# Editing a nanobody against an Actinophytocola guanylate cyclase domain

A histidine sat in the middle of this site, on a helix it shared with an alanine, a leucine and a glutamate. A second helix and a short loop supplied most of the remaining surface. The target was a guanylate cyclase domain-containing protein from Actinophytocola, possibly just one domain of it, and the binder was a 116-residue nanobody.

Target sequence: MLVLDIANSTARANPAKGRFRRVMYDLLDEAMRASGIADQHHDPPIDRGDGALVLFHPADQVPKTLLLSRLLPALEHLLTEHNEHHPEQAFQLRAAAHAGEVHYDRWGPYGDDLDLVCRLLDAPALKRVLASAAEPMALVVSDHLYRSIVRHGYADIDGGRFTPLVNVDVAGTAHTGWVPATRAAPRPLSVAGGTQTAGDRPS

Starting nanobody: EVQLQASGGGLVQAGGSLRLSCAASRSLSEFFRMGWYRQAPGKQRELVASIYITGKTYYPDSVKGRFAISRDNAENTVYLQMNSLKPEDTAVYYCNTKSFLGRDFWGQGTQVTVSS

All structures and outcomes here are a structural model's predictions, plausible but never verified by measurement. Numbering is sequential along each chain and follows no antibody scheme. In each round a script made one edit to the best design so far, called the reference.

## Round 1: T54I

The binder's Thr54, in CDR2, hydrogen-bonded to the target's Glu30 and lay against its Glu30, Arg33 and Ala34. The predicted verdict on T54I was reduced binding, so the starting design remained the reference.

Ile54 touched the same residues but had no hydroxyl to offer Glu30. Losing that bond probably explained the decline, which came despite a new backbone hydrogen bond from the binder's Ser29 to the target's Arg70.

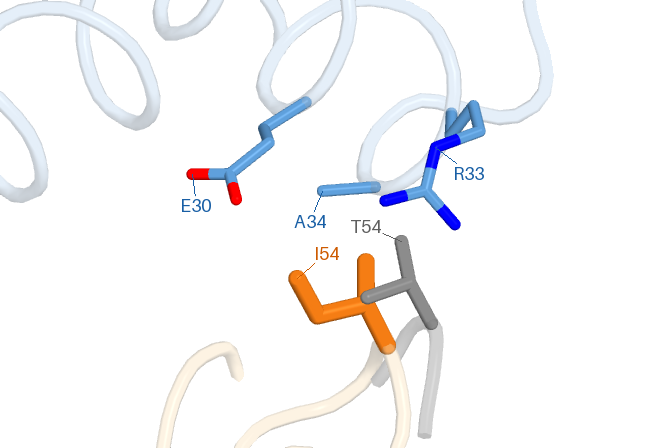
T54I beside the target's Glu30, Arg33 and Ala34, with the old side chain gray, the new one orange and target residues blue. Dashes in these pictures mark polar contacts in a single prediction; the text follows the consensus of the predictions, so the two can differ.

## Round 2: K98R

The binder's Lys98, in CDR3, rested on the target's His77. For the K98R variant, binding probably deteriorated, and the edit was dropped.

Arg98 only grazed the histidine. It kept the positive charge, but its broad, strongly solvated tip may have been harder to seat against the ring.

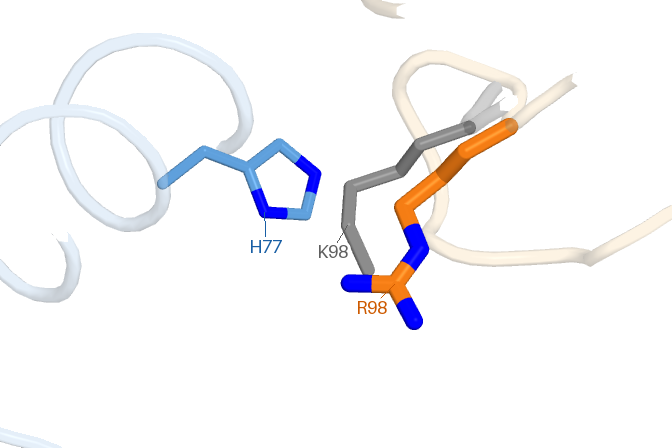
K98R next to the target's His77.

## Round 3: S29F

The binder's Ser29, in CDR1, made only faint contact with the target's Arg70. Scoring S29F suggested much poorer binding, and the reference stood.

The variant could not be placed on the target with confidence, leaving no contacts to interpret. A large ring in place of a small serine may have disturbed the shape of CDR1.

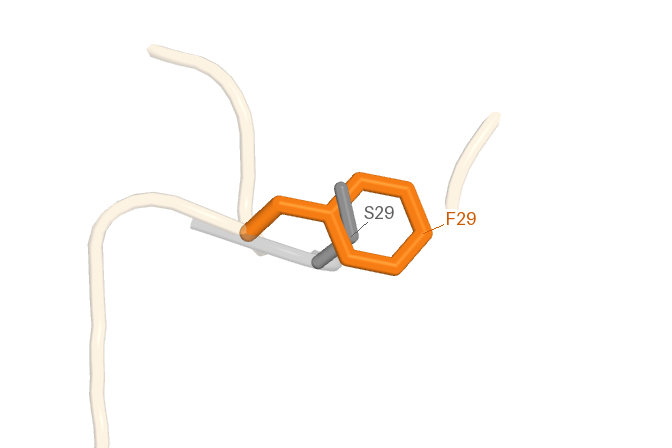
S29F, with no target residue near enough to be drawn.

## Round 4: K98L

This edit put leucine in place of the binder's Lys98, which leaned on the target's His77. The model's output for K98L was improved binding, and the variant became the reference.

Leu98 kept the His77 contact, and the binder's Lys56 came to rest on the target's Glu30. A compact hydrocarbon can probably cover the histidine without the cost of pulling a charged group out of water, which would also fit the arginine result.

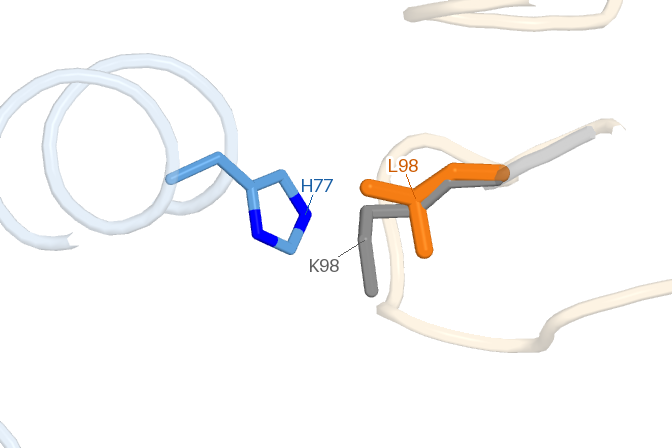
K98L alongside the target's His77.

## Round 5: L98H

The binder's Leu98, lying against the target's His77, was changed to histidine. The computed verdict on L98H was sharply reduced binding, so leucine stayed.

His98 still packed against His77, and the bond from the binder's Ser29 backbone to the target's Arg70 appeared, so the contacts alone did not explain the drop. Taken together, the variants here suggested that an aliphatic side chain suited this spot better than a polar or charged one.

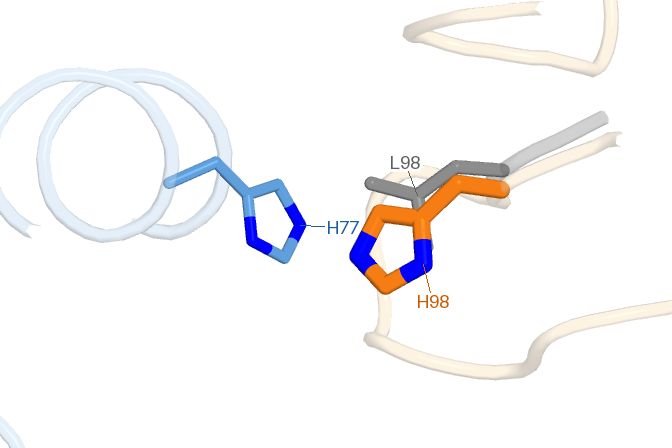
L98H with the target's His77.

## Round 6: L101F

The binder's Leu101, in CDR3, sat against the target's Ser69 and Asp156. For the L101F variant, binding probably persisted about unchanged, and the reference kept its leucine.

Phe101 held those contacts and also reached the target's Pro73 and Ile157, while the binder's Ser29 bonded to the target's Arg70. However, the binder's Tyr58 left the target's His85, and its Phe100 left Ala34. The gains and losses may simply have cancelled.

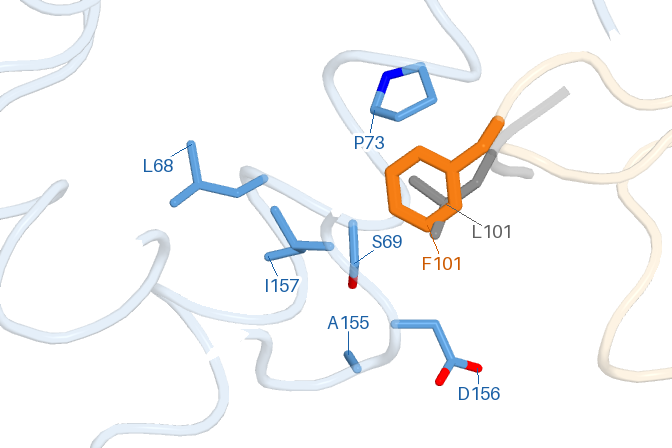
L101F among the target's Ser69, Pro73, Asp156 and Ile157.

## Round 7: R103P

The binder's Arg103, in CDR3, had no lasting contact with the target. Scoring R103P suggested far poorer binding, and the edit was discarded.

The nanobody adopted a different pose, with Pro103 just brushing the target's Asp156, Asp158 and Arg183. Proline restricts the backbone and lacks an amide hydrogen, so it may have reshaped the loop carrying the binder's Leu98, Phe100 and Leu101.

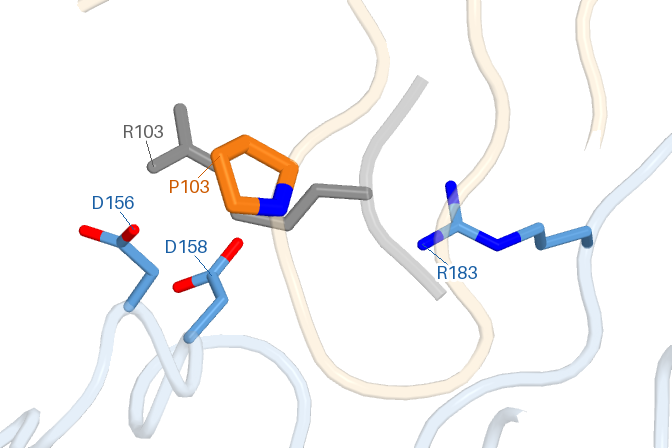
R103P near the target's Asp156, Asp158 and Arg183, with the old binder laid onto the new pose.

## Round 8: L101V

Valine replaced the binder's Leu101, the neighbor of the target's Ser69 and Asp156. The model predicted impaired binding for L101V, and the reference was kept.

Val101 lost Ser69 and hardly reached Asp156. Since the larger phenylalanine had been tolerated, this position seemed to need at least the length of a leucine.

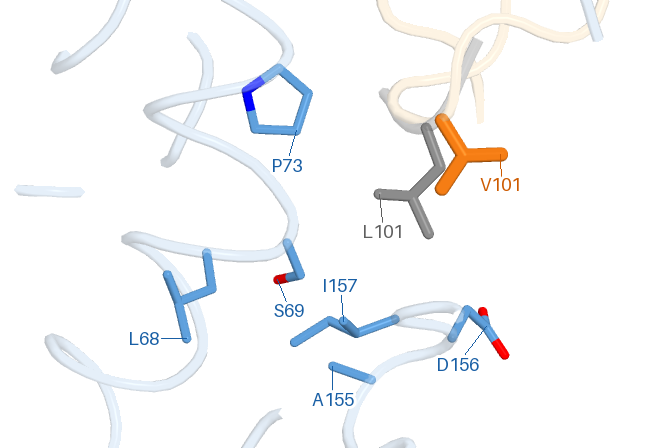
L101V with the target's Ser69, Pro73, Asp156 and Ile157 around it.

## Round 9: F32K

The binder's Phe32, in CDR1, nestled among the target's Ala34, Ala74, His77 and Leu78. The predicted verdict on F32K was greatly reduced binding, so phenylalanine stayed.

No reliable pose emerged. Those target residues formed a largely nonpolar patch spanning both helices, and lysine probably brought a charge into it while removing the ring that had covered it.

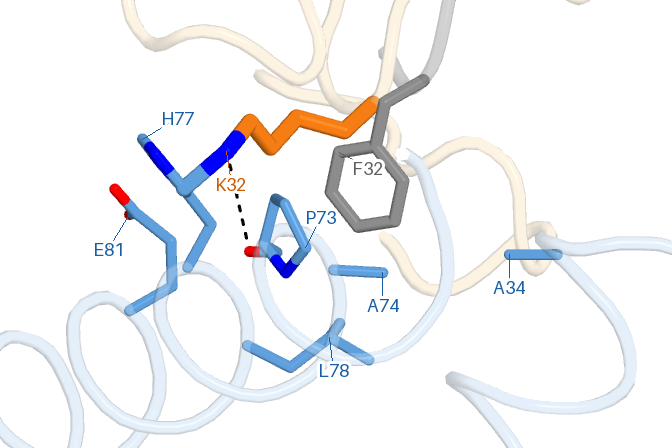
F32K facing the target's Ala34, Ala74, His77 and Leu78.

## Round 10: F100I

The binder's Phe100, in CDR3, lay against the target's Ala34, Arg70 and Ala74, and its backbone hydrogen-bonded to His77. For the F100I variant, binding probably deteriorated severely, and the edit was not kept.

The model found no convincing placement for this variant. Hydrophobicity alone was apparently insufficient: isoleucine is shorter and branches near the backbone, so it may have failed to fill the space a flat ring had occupied.

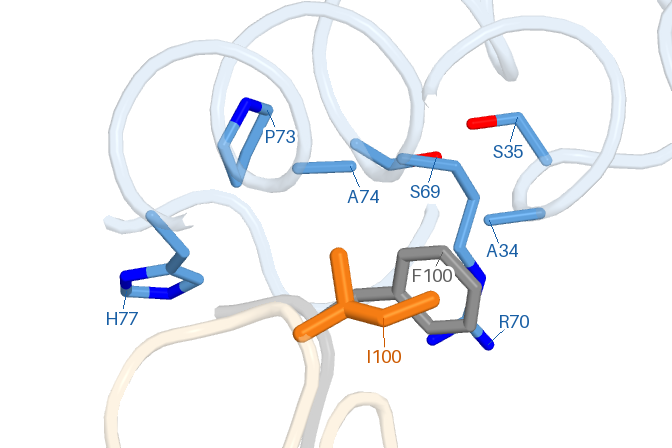
F100I among the target's Ala34, Arg70, Ala74 and His77.

## Round 11: Y58N

The binder's Tyr58, in CDR2, leaned on the target's His85. Scoring Y58N suggested essentially unchanged binding, and the reference stayed as it was.

Asn58 scarcely touched His85, and the pose shifted. The binder's Lys56 came off the target's Glu30, while its Ser29 backbone bonded to Arg70. The tyrosine contact probably contributed little, or the rearrangement made up for it.

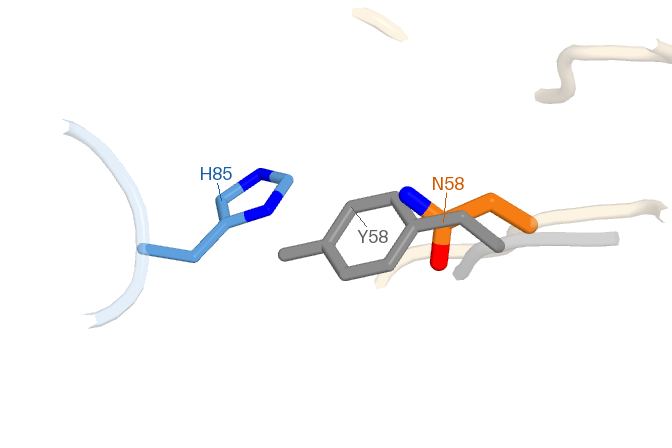
Y58N beside the target's His85.

## Round 12: R33E

The binder's Arg33, in CDR1, packed against the target's Glu81 and formed a salt bridge with it. The model's output for R33E was heavily impaired binding, so arginine was retained.

The variant had no dependable pose. Reversing the charge would have removed the salt bridge and set one carboxylate against another, a likely cause of the loss.

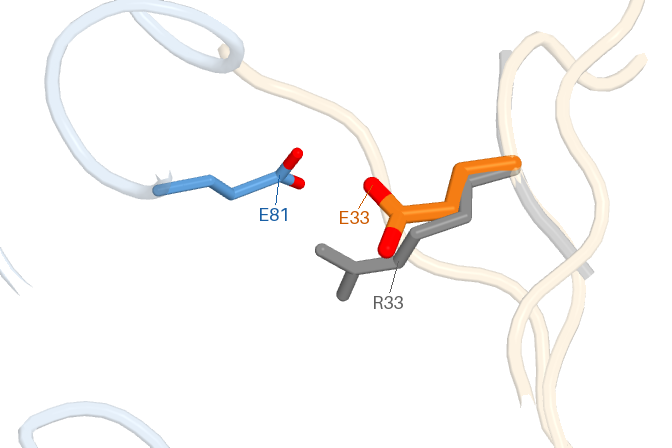
R33E by the target's Glu81, with the variant laid onto the earlier design's pose.

## Round 13: S99G

The binder's Ser99, in CDR3, only lightly touched the target's His77. The computed verdict on S99G was roughly unchanged binding, and the edit was not carried forward.

Gly99 made a backbone hydrogen bond to His77, and the binder's Leu101 picked up the target's Pro73. The serine side chain seemed dispensable, as expected for a position that works through its main chain.

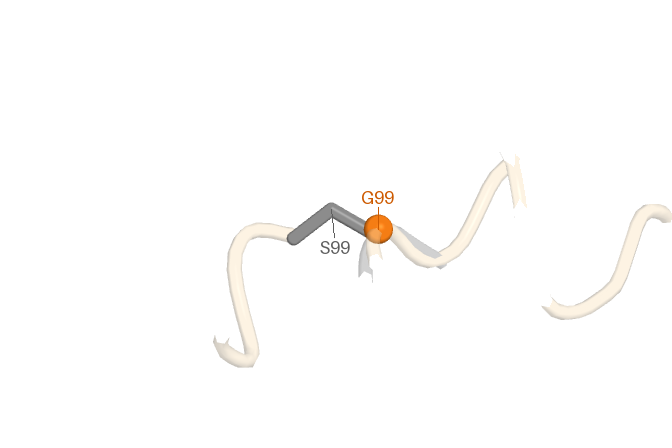
S99G with the old binder laid onto the new pose and no target residue close enough to show.

## Round 14: Y52R

The binder's Tyr52, in CDR2, lay against the target's Glu81 and hydrogen-bonded to it. For the Y52R variant, binding probably improved, and it became the reference, still carrying K98L.

Arg52 formed salt bridges with the target's Glu30 and Glu81 and packed against Leu78. The binder's Thr54 also regained its packing and hydrogen bond with Glu30. A long cationic side chain probably suited this spot because it could pair with a glutamate on each helix while its stem covered the leucine.

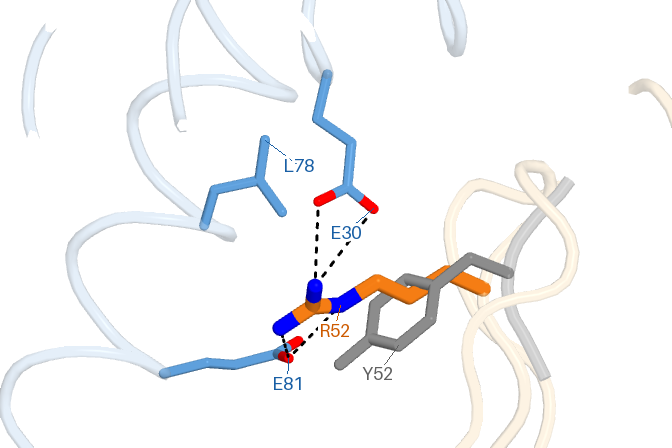
Y52R with the target's Glu30, Leu78 and Glu81.

## Round 15: R33L

Leucine replaced the binder's Arg33, a salt-bridge partner of the target's Glu81. Scoring R33L suggested poorer binding, and the reference held.

Leu33 made no persistent target contact, the pose shifted, and the binder's Ser99 lost its backbone hydrogen bond to the target's His77. With glutamate also disfavored here, the positive charge probably mattered, even with Arg52 engaging the same Glu81.

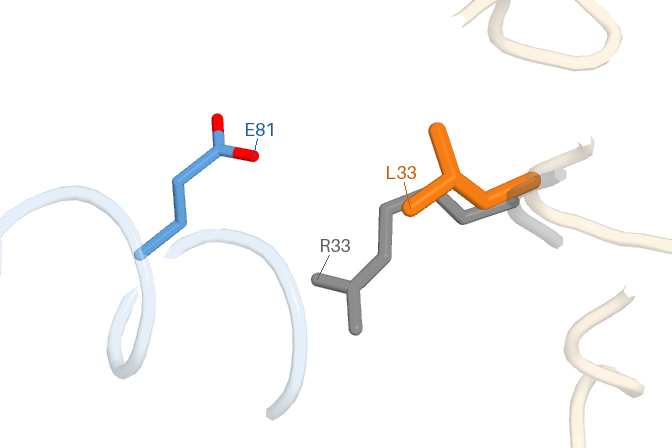
R33L near the target's Glu81.

## What the predictions favored

The best design was K98L + Y52R. It had a confidently modelled interface and was predicted to bind far better than the start.

Final nanobody: EVQLQASGGGLVQAGGSLRLSCAASRSLSEFFRMGWYRQAPGKQRELVASIRITGKTYYPDSVKGRFAISRDNAENTVYLQMNSLKPEDTAVYYCNTLSFLGRDFWGQGTQVTVSS

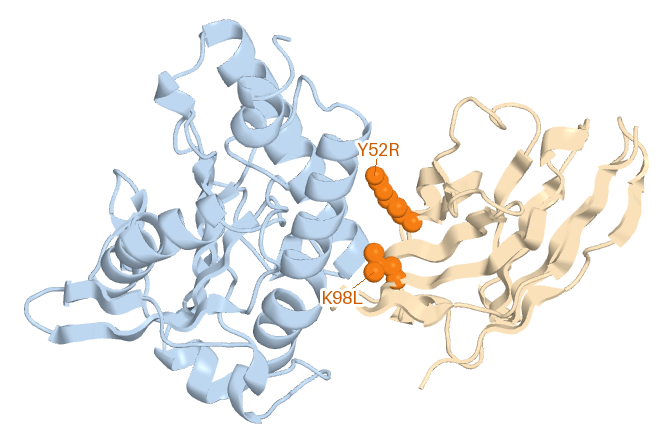
The whole final complex, with the target pale blue, the binder pale orange and the side chains that differ from the start as orange spheres.

The predictions favored a nonpolar center, with the binder's Phe32 and Phe100 over the target's Ala34 and Ala74. The target's His77 was best met by leucine at binder position 98, alongside backbone hydrogen bonds from positions 99 and 100. Binder position 101 needed leucine or something larger to reach the target's Ser69 and Asp156.

Beside that center, the target's glutamates called for cations and hydrogen-bond donors. The binder's Arg33 paired with Glu81, Arg52 bridged Glu81 and Glu30, and Thr54 and Lys56 engaged Glu30, although Lys56 also sat near the like charge of the target's Arg33. Binder positions 58 and 99 each tolerated a smaller residue.

The changes to avoid in the binder, by these predictions, were giving up the rings at 32 and 100, polar or charged side chains at 98, and removing the positive charge at 33 or the hydroxyl at 54. So were shortening 101, a bulky ring at 29 and proline at 103, even though the original side chains at 29 and 103 had little or no contact with the target.